Mutating a minibinder against a 14-3-3 protein

The target is a eukaryotic 14-3-3 domain-containing protein: MTSREDLVYLSKLAEQSERYEEMVQYMKQVAEMGTELSVEERNLISVAYKNVVGSRRASWRIISSLEQKEQAKGNTQRVELIKTLLLNSC

The starting binder, our first baseline, is: PRRRLFSREEFELYVRRVVRAVRRRFPGGEVKVYGLYEDDDVFFVLFELKDGRSVYNVIAFFDADDSDAFYDGDANADELLRLIREA

The predicted pose of the binder on its target:
């Protein structure tokens, strides 16, 4: 059983190792403990989600560029595969 | 630079719509808004609902350059999450 203090520490380790999806999951567990979050805990949540969102934006830009390229080539099956990938990454 | 689809003013109006909707649905509840900010063209807000002894948290992000929004919440926050997504 992971304590609140341990979850906060794990989230900091995840930040330092750039494991932001895990950082989000640790801080969600803190939030699920049913008490108000501290200033430090809210800041950690902000950092975690900021990085997850940033990574997703970067990924979408790359994939959108590739979709445009395949569309221009008339590769409609690949375009549909790419659209499926984009929907699943929401 | 990218086109901006979502302004700070629109984000603030969205936050107010969410608070209004939550207060209608949970009239005895206490709603708090934290972390309202803009960073790298992303708007972030944390909604905290205290309803009796229960505290629920839902996080909303908006990409200012795209119409996509991201919502995430704790396991017991389904109704709050629905209100936030529909606001």

All structures here are computer models, and every effect on binding is predicted from them rather than measured.

We begin with D39S/D68I/D74E. In the binder, D39 forms a salt bridge with target K50, D68 grazes target W60, and loop residue D74 rests against target E32. Swapping in these mutations is predicted to leave a weaker binder. The variant has no reliable pose, so its contacts cannot be read. Losing a salt bridge and extending an acid toward E32 are both plausible costs.

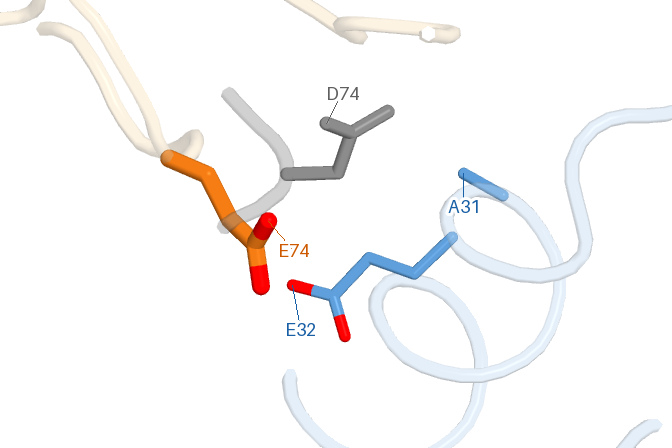
D74E near target A31 and E32, with the old side chain gray, the new one orange and target residues blue. Throughout, dashed lines are the polar contacts of just the one model drawn; the text goes by what most predictions agree on, which may be fewer bonds.

Next is E38L/F70E. Binder E38 has no lasting contact, while F70, on strand 4, lies against target Y49 and R56. Applied to the baseline, the pair disfavors binding in the model, and no dependable pose emerges. This design may rely on the F70 ring, although the two mutations are not separated.

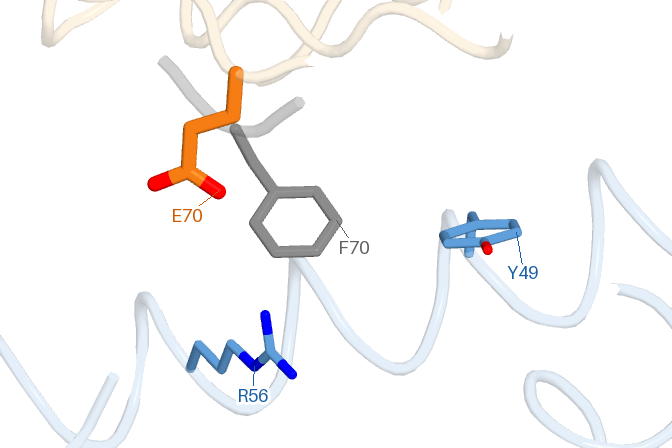
F70E with target Y49 and R56.

L46M/I59V/F61Y alters three hydrophobic strand residues. L46 touches target R42, I59 touches target Y49, and F61 covers target Y49 and V53. If these mutations are engineered in, the target is expected to find the binder a looser partner. Docking is uncertain, perhaps because a shorter side chain at 59 and an added hydroxyl at 61 disturb the fit around Y49.

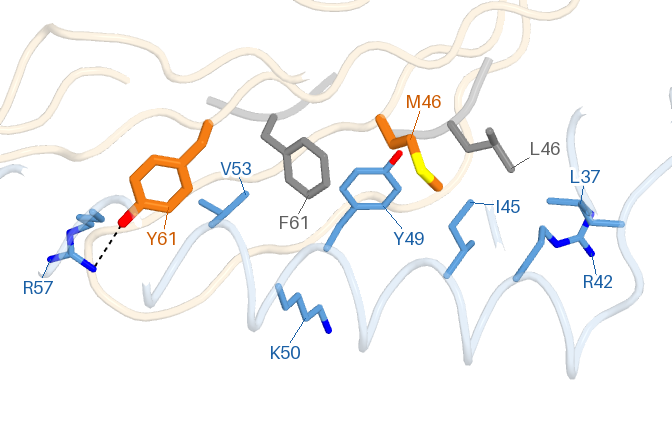
F61Y and L46M with target residues including R42, Y49 and V53.

In F44E/A75G, the binder's F44 sits on strand 2 against target I45 and S46, and the backbone of A75 hydrogen-bonds to target E32. The bottom line is poorer predicted binding, with no trustworthy pose. Glycine can still make backbone hydrogen bonds, so the likelier cost is a charge placed against greasy I45.

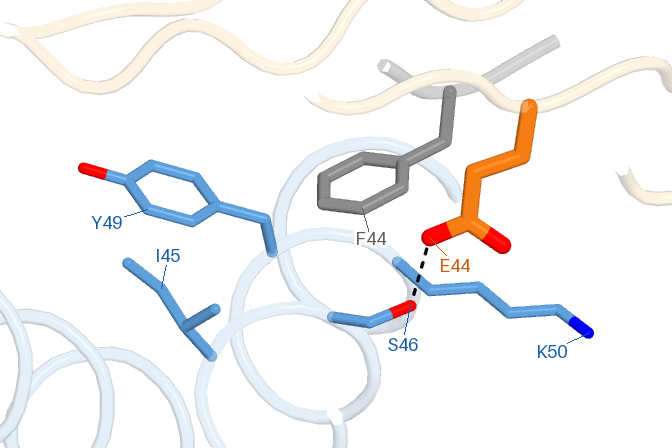
F44E with target I45, S46, Y49 and K50.

K32Y/Y34E/V55T replaces a lysine paired with target E36, a tyrosine lying on target R42, and a valine against target G34 and T35. The swap is computed to weaken binding. The model cannot place this variant with confidence, and the lost charge pair or either more polar replacement could be responsible.

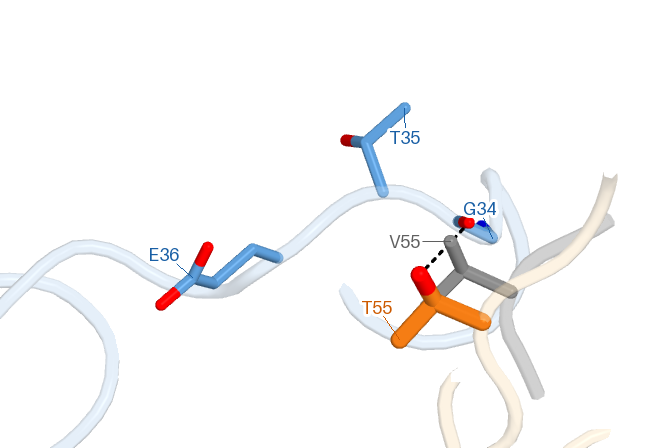
V55T with target G34, T35 and E36.

R53Y/N57D/D66I changes three lightly engaged binder residues: R53 brushes target G34, N57 target A31 and L37, and D66 target W60. Applied to the baseline, the set is predicted to disfavor binding. No clear pose results, and such faint starting contacts do not explain the loss.

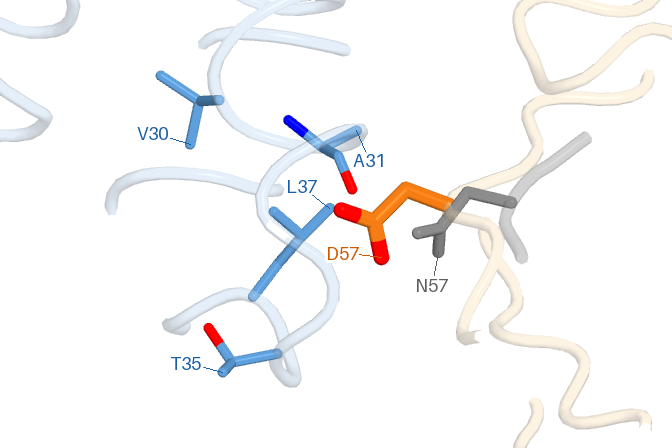
N57D, laid onto the baseline's pose, with target V30, A31, T35 and L37.

D39W/I59D/D74Y revisits the binder residues that meet target K50, Y49 and E32, respectively. With these built in, the target should find a looser partner, according to the model. The pose is again unresolved. Aspartate is probably a poor substitute for isoleucine against the Y49 ring, though the two bulky aromatics may also contribute.

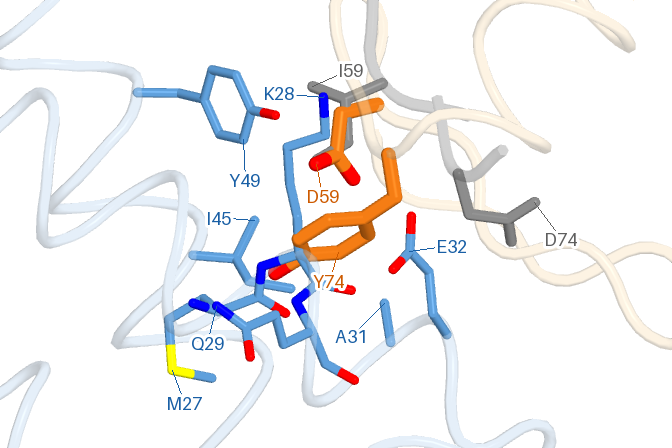
D74Y and I59D, laid onto the baseline's pose, with target residues including E32, I45 and Y49.

K32P/F44L/L46M changes the binder's contacts with target E36, with I45 and S46, and with R42. The predicted bottom line is poorer binding, without a credible pose. Proline is a natural suspect, since it removes a salt bridge and lacks the backbone NH that strands use to pair.

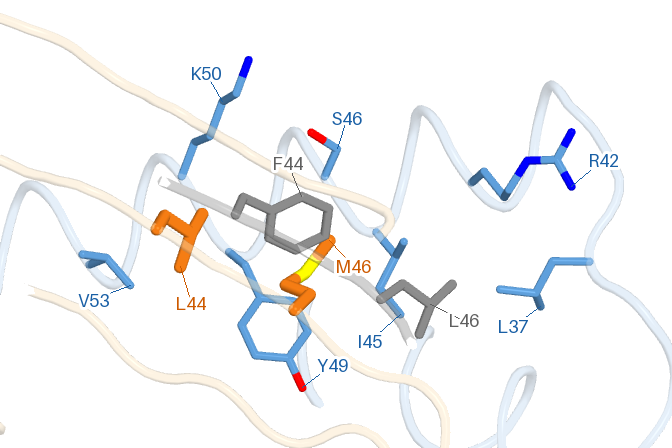
F44L and L46M with target residues including R42, I45 and S46.

Now consider L13A/D65E/D74G. Binder L13, in helix 1, makes no steady contact, loop residue D65 pairs with target R57 and R61, and D74 lies against target E32. Swapping these in is predicted to give a stronger binder, which becomes the baseline. A13 stays out of the interface, E65 and G74 only graze target R57 and E32, and binder F61 leaves target Y49. With contacts thinning, the gain is not obvious from the structure. Removing an acid beside E32 may relieve repulsion, but tyrosine also removed it and brought no rescue, so size or flexibility could matter too.

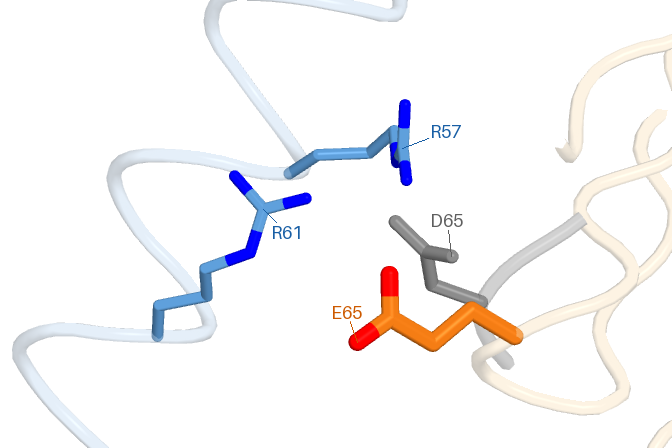
D65E with target R57 and R61.

F44L/S54R follows. In this baseline, binder F44 touches target S46 and Y49, and S54 skims target G34. Applied here, the pair favors binding in the model and is carried forward. L44 meets target Y49 and K50, while R54 still only skims G34. Binder L36 and N57 gain backbone-mediated hydrogen bonds to target S46 and A31, respectively. The smaller leucine may let the sheet settle closer, suggesting that its earlier failure came from the accompanying mutations or the different background.

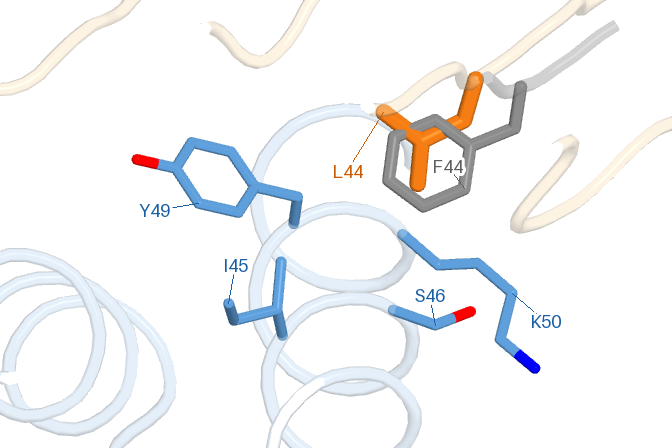
F44L with target I45, S46, Y49 and K50.

L44V/V55I/G74P changes that leucine, the glycine near target E32, and V55, which lies along target G34, T35 and E36 and shares a backbone hydrogen bond with G34. The target is predicted to find this variant a looser partner. I55 keeps most of its contacts, and P74 presses on target A31 and E32, but V44 loses its hold. Binder N57 and A75 lose hydrogen bonds, though K32 and N76 gain contacts. Valine may be too short at 44, or proline may constrain the loop.

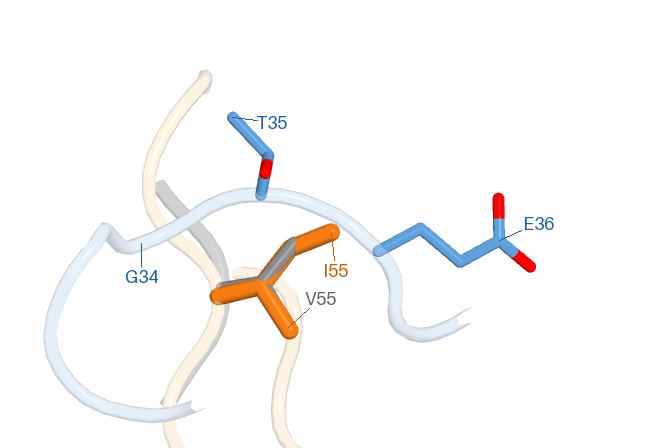
V55I with target G34, T35 and E36.

In E38L/D68S/N76R, binder E38 and D68 have no steady partner, and N76 just reaches target E32. The bottom line is essentially unchanged predicted binding, so the baseline stays. None of the new side chains engages the target, which probably explains the indifference, and binder A75 loses its hydrogen bond to E32 without evident cost.

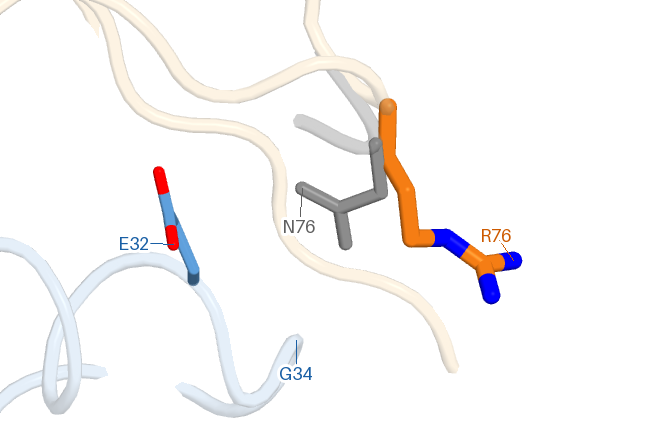
N76R with target E32 and G34.

V42L/F61L/F70E alters three strands. Binder V42 touches target R57, F61 touches target V53 and R57, and F70 touches target Y49. The swap yields a stronger predicted binder and a new baseline. L42 and L61 both settle on V53, while E70 has no steady contact in this model. Binder L36 shifts onto target R42 and I45, and the backbone of binder D41 hydrogen-bonds to target R57, although a few other contacts lapse. The two leucines probably fit well around the small hydrophobic V53. F70E appeared in a losing variant earlier, so its effect seems to depend on context.

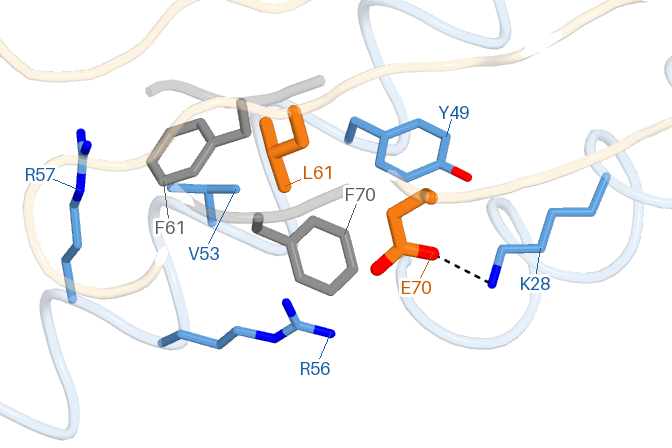
F61L and F70E with target K28, Y49, V53, R56 and R57.

Y37F/L42I/I59V makes conservative changes to binder residues touching target K50, V53, and I45 and Y49, respectively. Applied to the baseline, it disfavors computed binding. F37 keeps its contact, but I42 moves from V53 to target R57, and V59 no longer reaches I45. Binder L36 and D41 lose their recent gains. Side-chain shape and reach appear to matter here, beyond simple hydrophobicity.

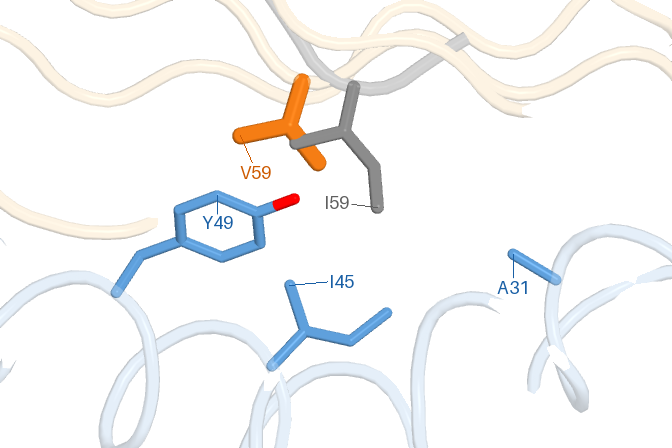
I59V with target A31, I45 and Y49.

D72H/N76R changes an aspartate on strand 4 that rests against target K28 and a loop asparagine with no steady contact. The target is expected to find an unchanged partner, and the baseline stands. H72 hydrogen-bonds to K28 and touches target Y49, while R76 grazes target M33. The new contacts may only offset the lost attraction between aspartate and lysine.

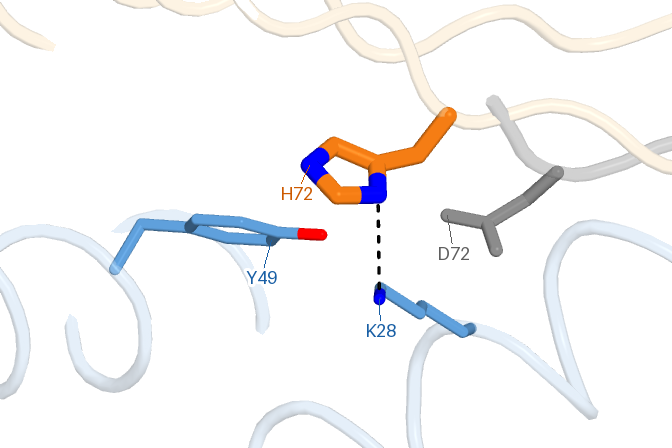
D72H with target K28 and Y49, the old binder laid onto the new pose.

R53G/D68S/D72H combines the same change beside target K28 with mutations at binder R53, which brushes target G34, and the unengaged D68. The bottom line is improved predicted binding, and this becomes the baseline. H72 now lies against K28 and target E32, hydrogen-bonding to the latter, while G53 and S68 make no steady contact. Binder L44 gains target I45 and binder K50 gains target E36, as V55 loses its backbone hydrogen bond. Since D68S and D72H each appeared in neutral variants, glycine may help by letting its loop adjust, or the mutations may work together.

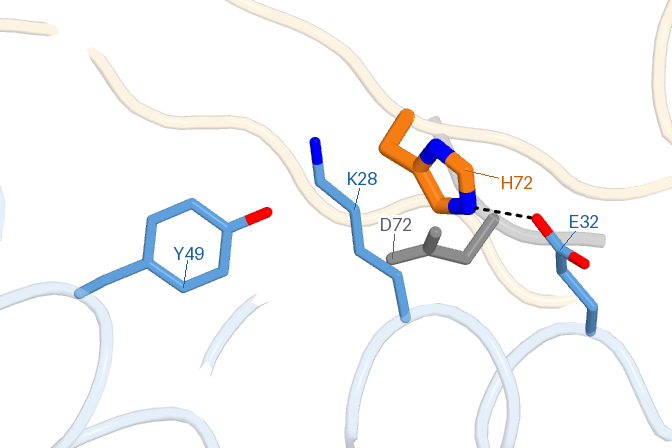
D72H with target K28, E32 and Y49, the old binder laid onto the new pose.

In L46V/V55I, binder L46 contacts target L37 and R42, and V55 runs along target G34, T35 and E36. Swapping in the pair should leave an equally good binder by prediction, so it is not kept. V46 loses R42, I55 retains all three neighbors, and binder I59 picks up target K28 and A31. The small changes plausibly cancel.

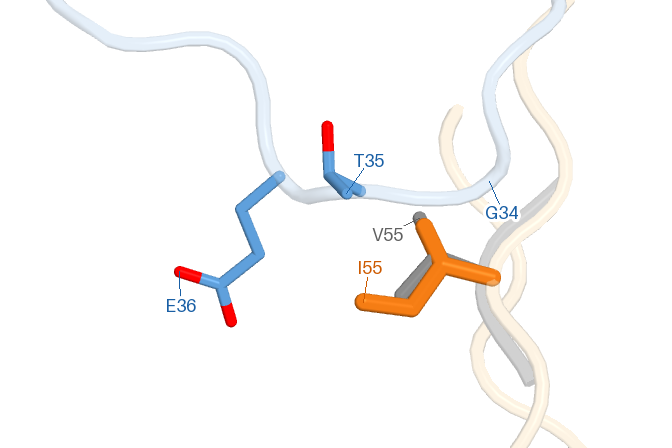
V55I with target G34, T35 and E36.

D41E/L42V changes the loop residue whose backbone bonds to target R57 and the leucine on target V53. Applied to the baseline, it is binding-neutral in the model and is set aside. E41 forms a salt bridge with R57, but V42 barely reaches V53, and binder L44, L61 and E65 each lose a contact. The new charge pair may compensate for looser packing.

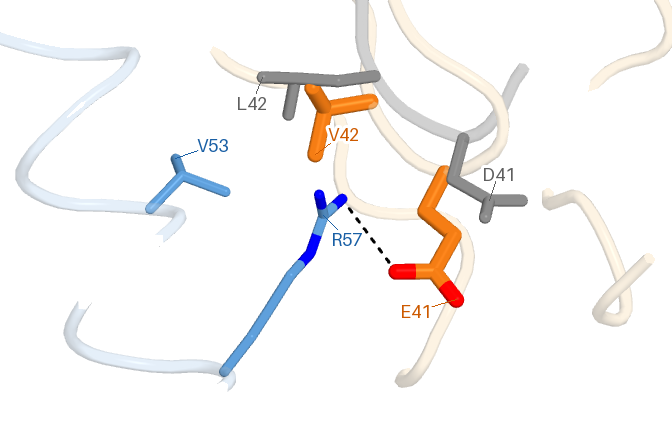
L42V and D41E with target V53 and R57.

The best design is therefore the R53G/D68S/D72H variant, which also carries L13A/D65E/D74G, F44L/S54R and V42L/F61L/F70E. It is predicted to bind far better than the start, with a confidently modelled interface: PRRRLFSREEFEAYVRRVVRAVRRRFPGGEVKVYGLYEDDDLFLVLFELKDGGRVYNVIALFDAEDSSAEYHGGANADELLRLIREA

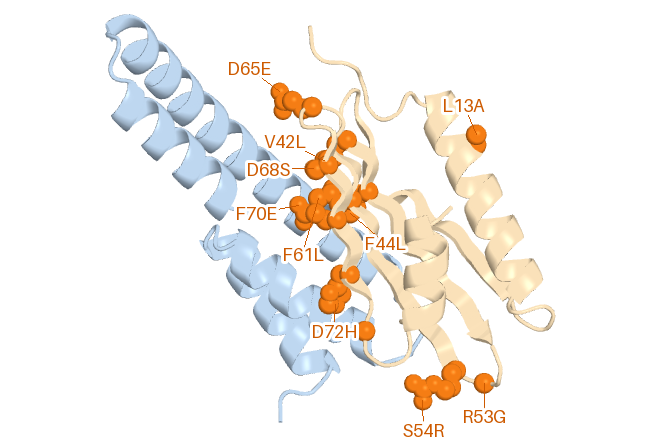
The final complex, with the target pale blue, the binder pale orange and side chains that differ from the start as orange spheres.

For this target, the predictions favor a sheet of medium-sized aliphatic side chains. Binder L36, L42, L44, I59 and L61 cover target I45, Y49 and V53, with L46 and V55 extending the contact toward target L37 and G34 to E36. Binder Y34 and Y37 lie against target R42 and K50, and N57 hydrogen-bonds to the target backbone at A31 and T35.

Around this core, the models favor complementary polar groups. In the final model, binder D63, E65 and E70 form salt bridges with the target's arginines R56, R57 and R61, binder K50 pairs with target E36, and H72 sits against target K28 and E32. Glycine is the favored residue tried at binder position 74.

The predictions argue against acids or short valines at binder positions 44 and 59, and against proline in strand 1 or at 74. Because every variant combines mutations, these preferences remain inferences about individual positions.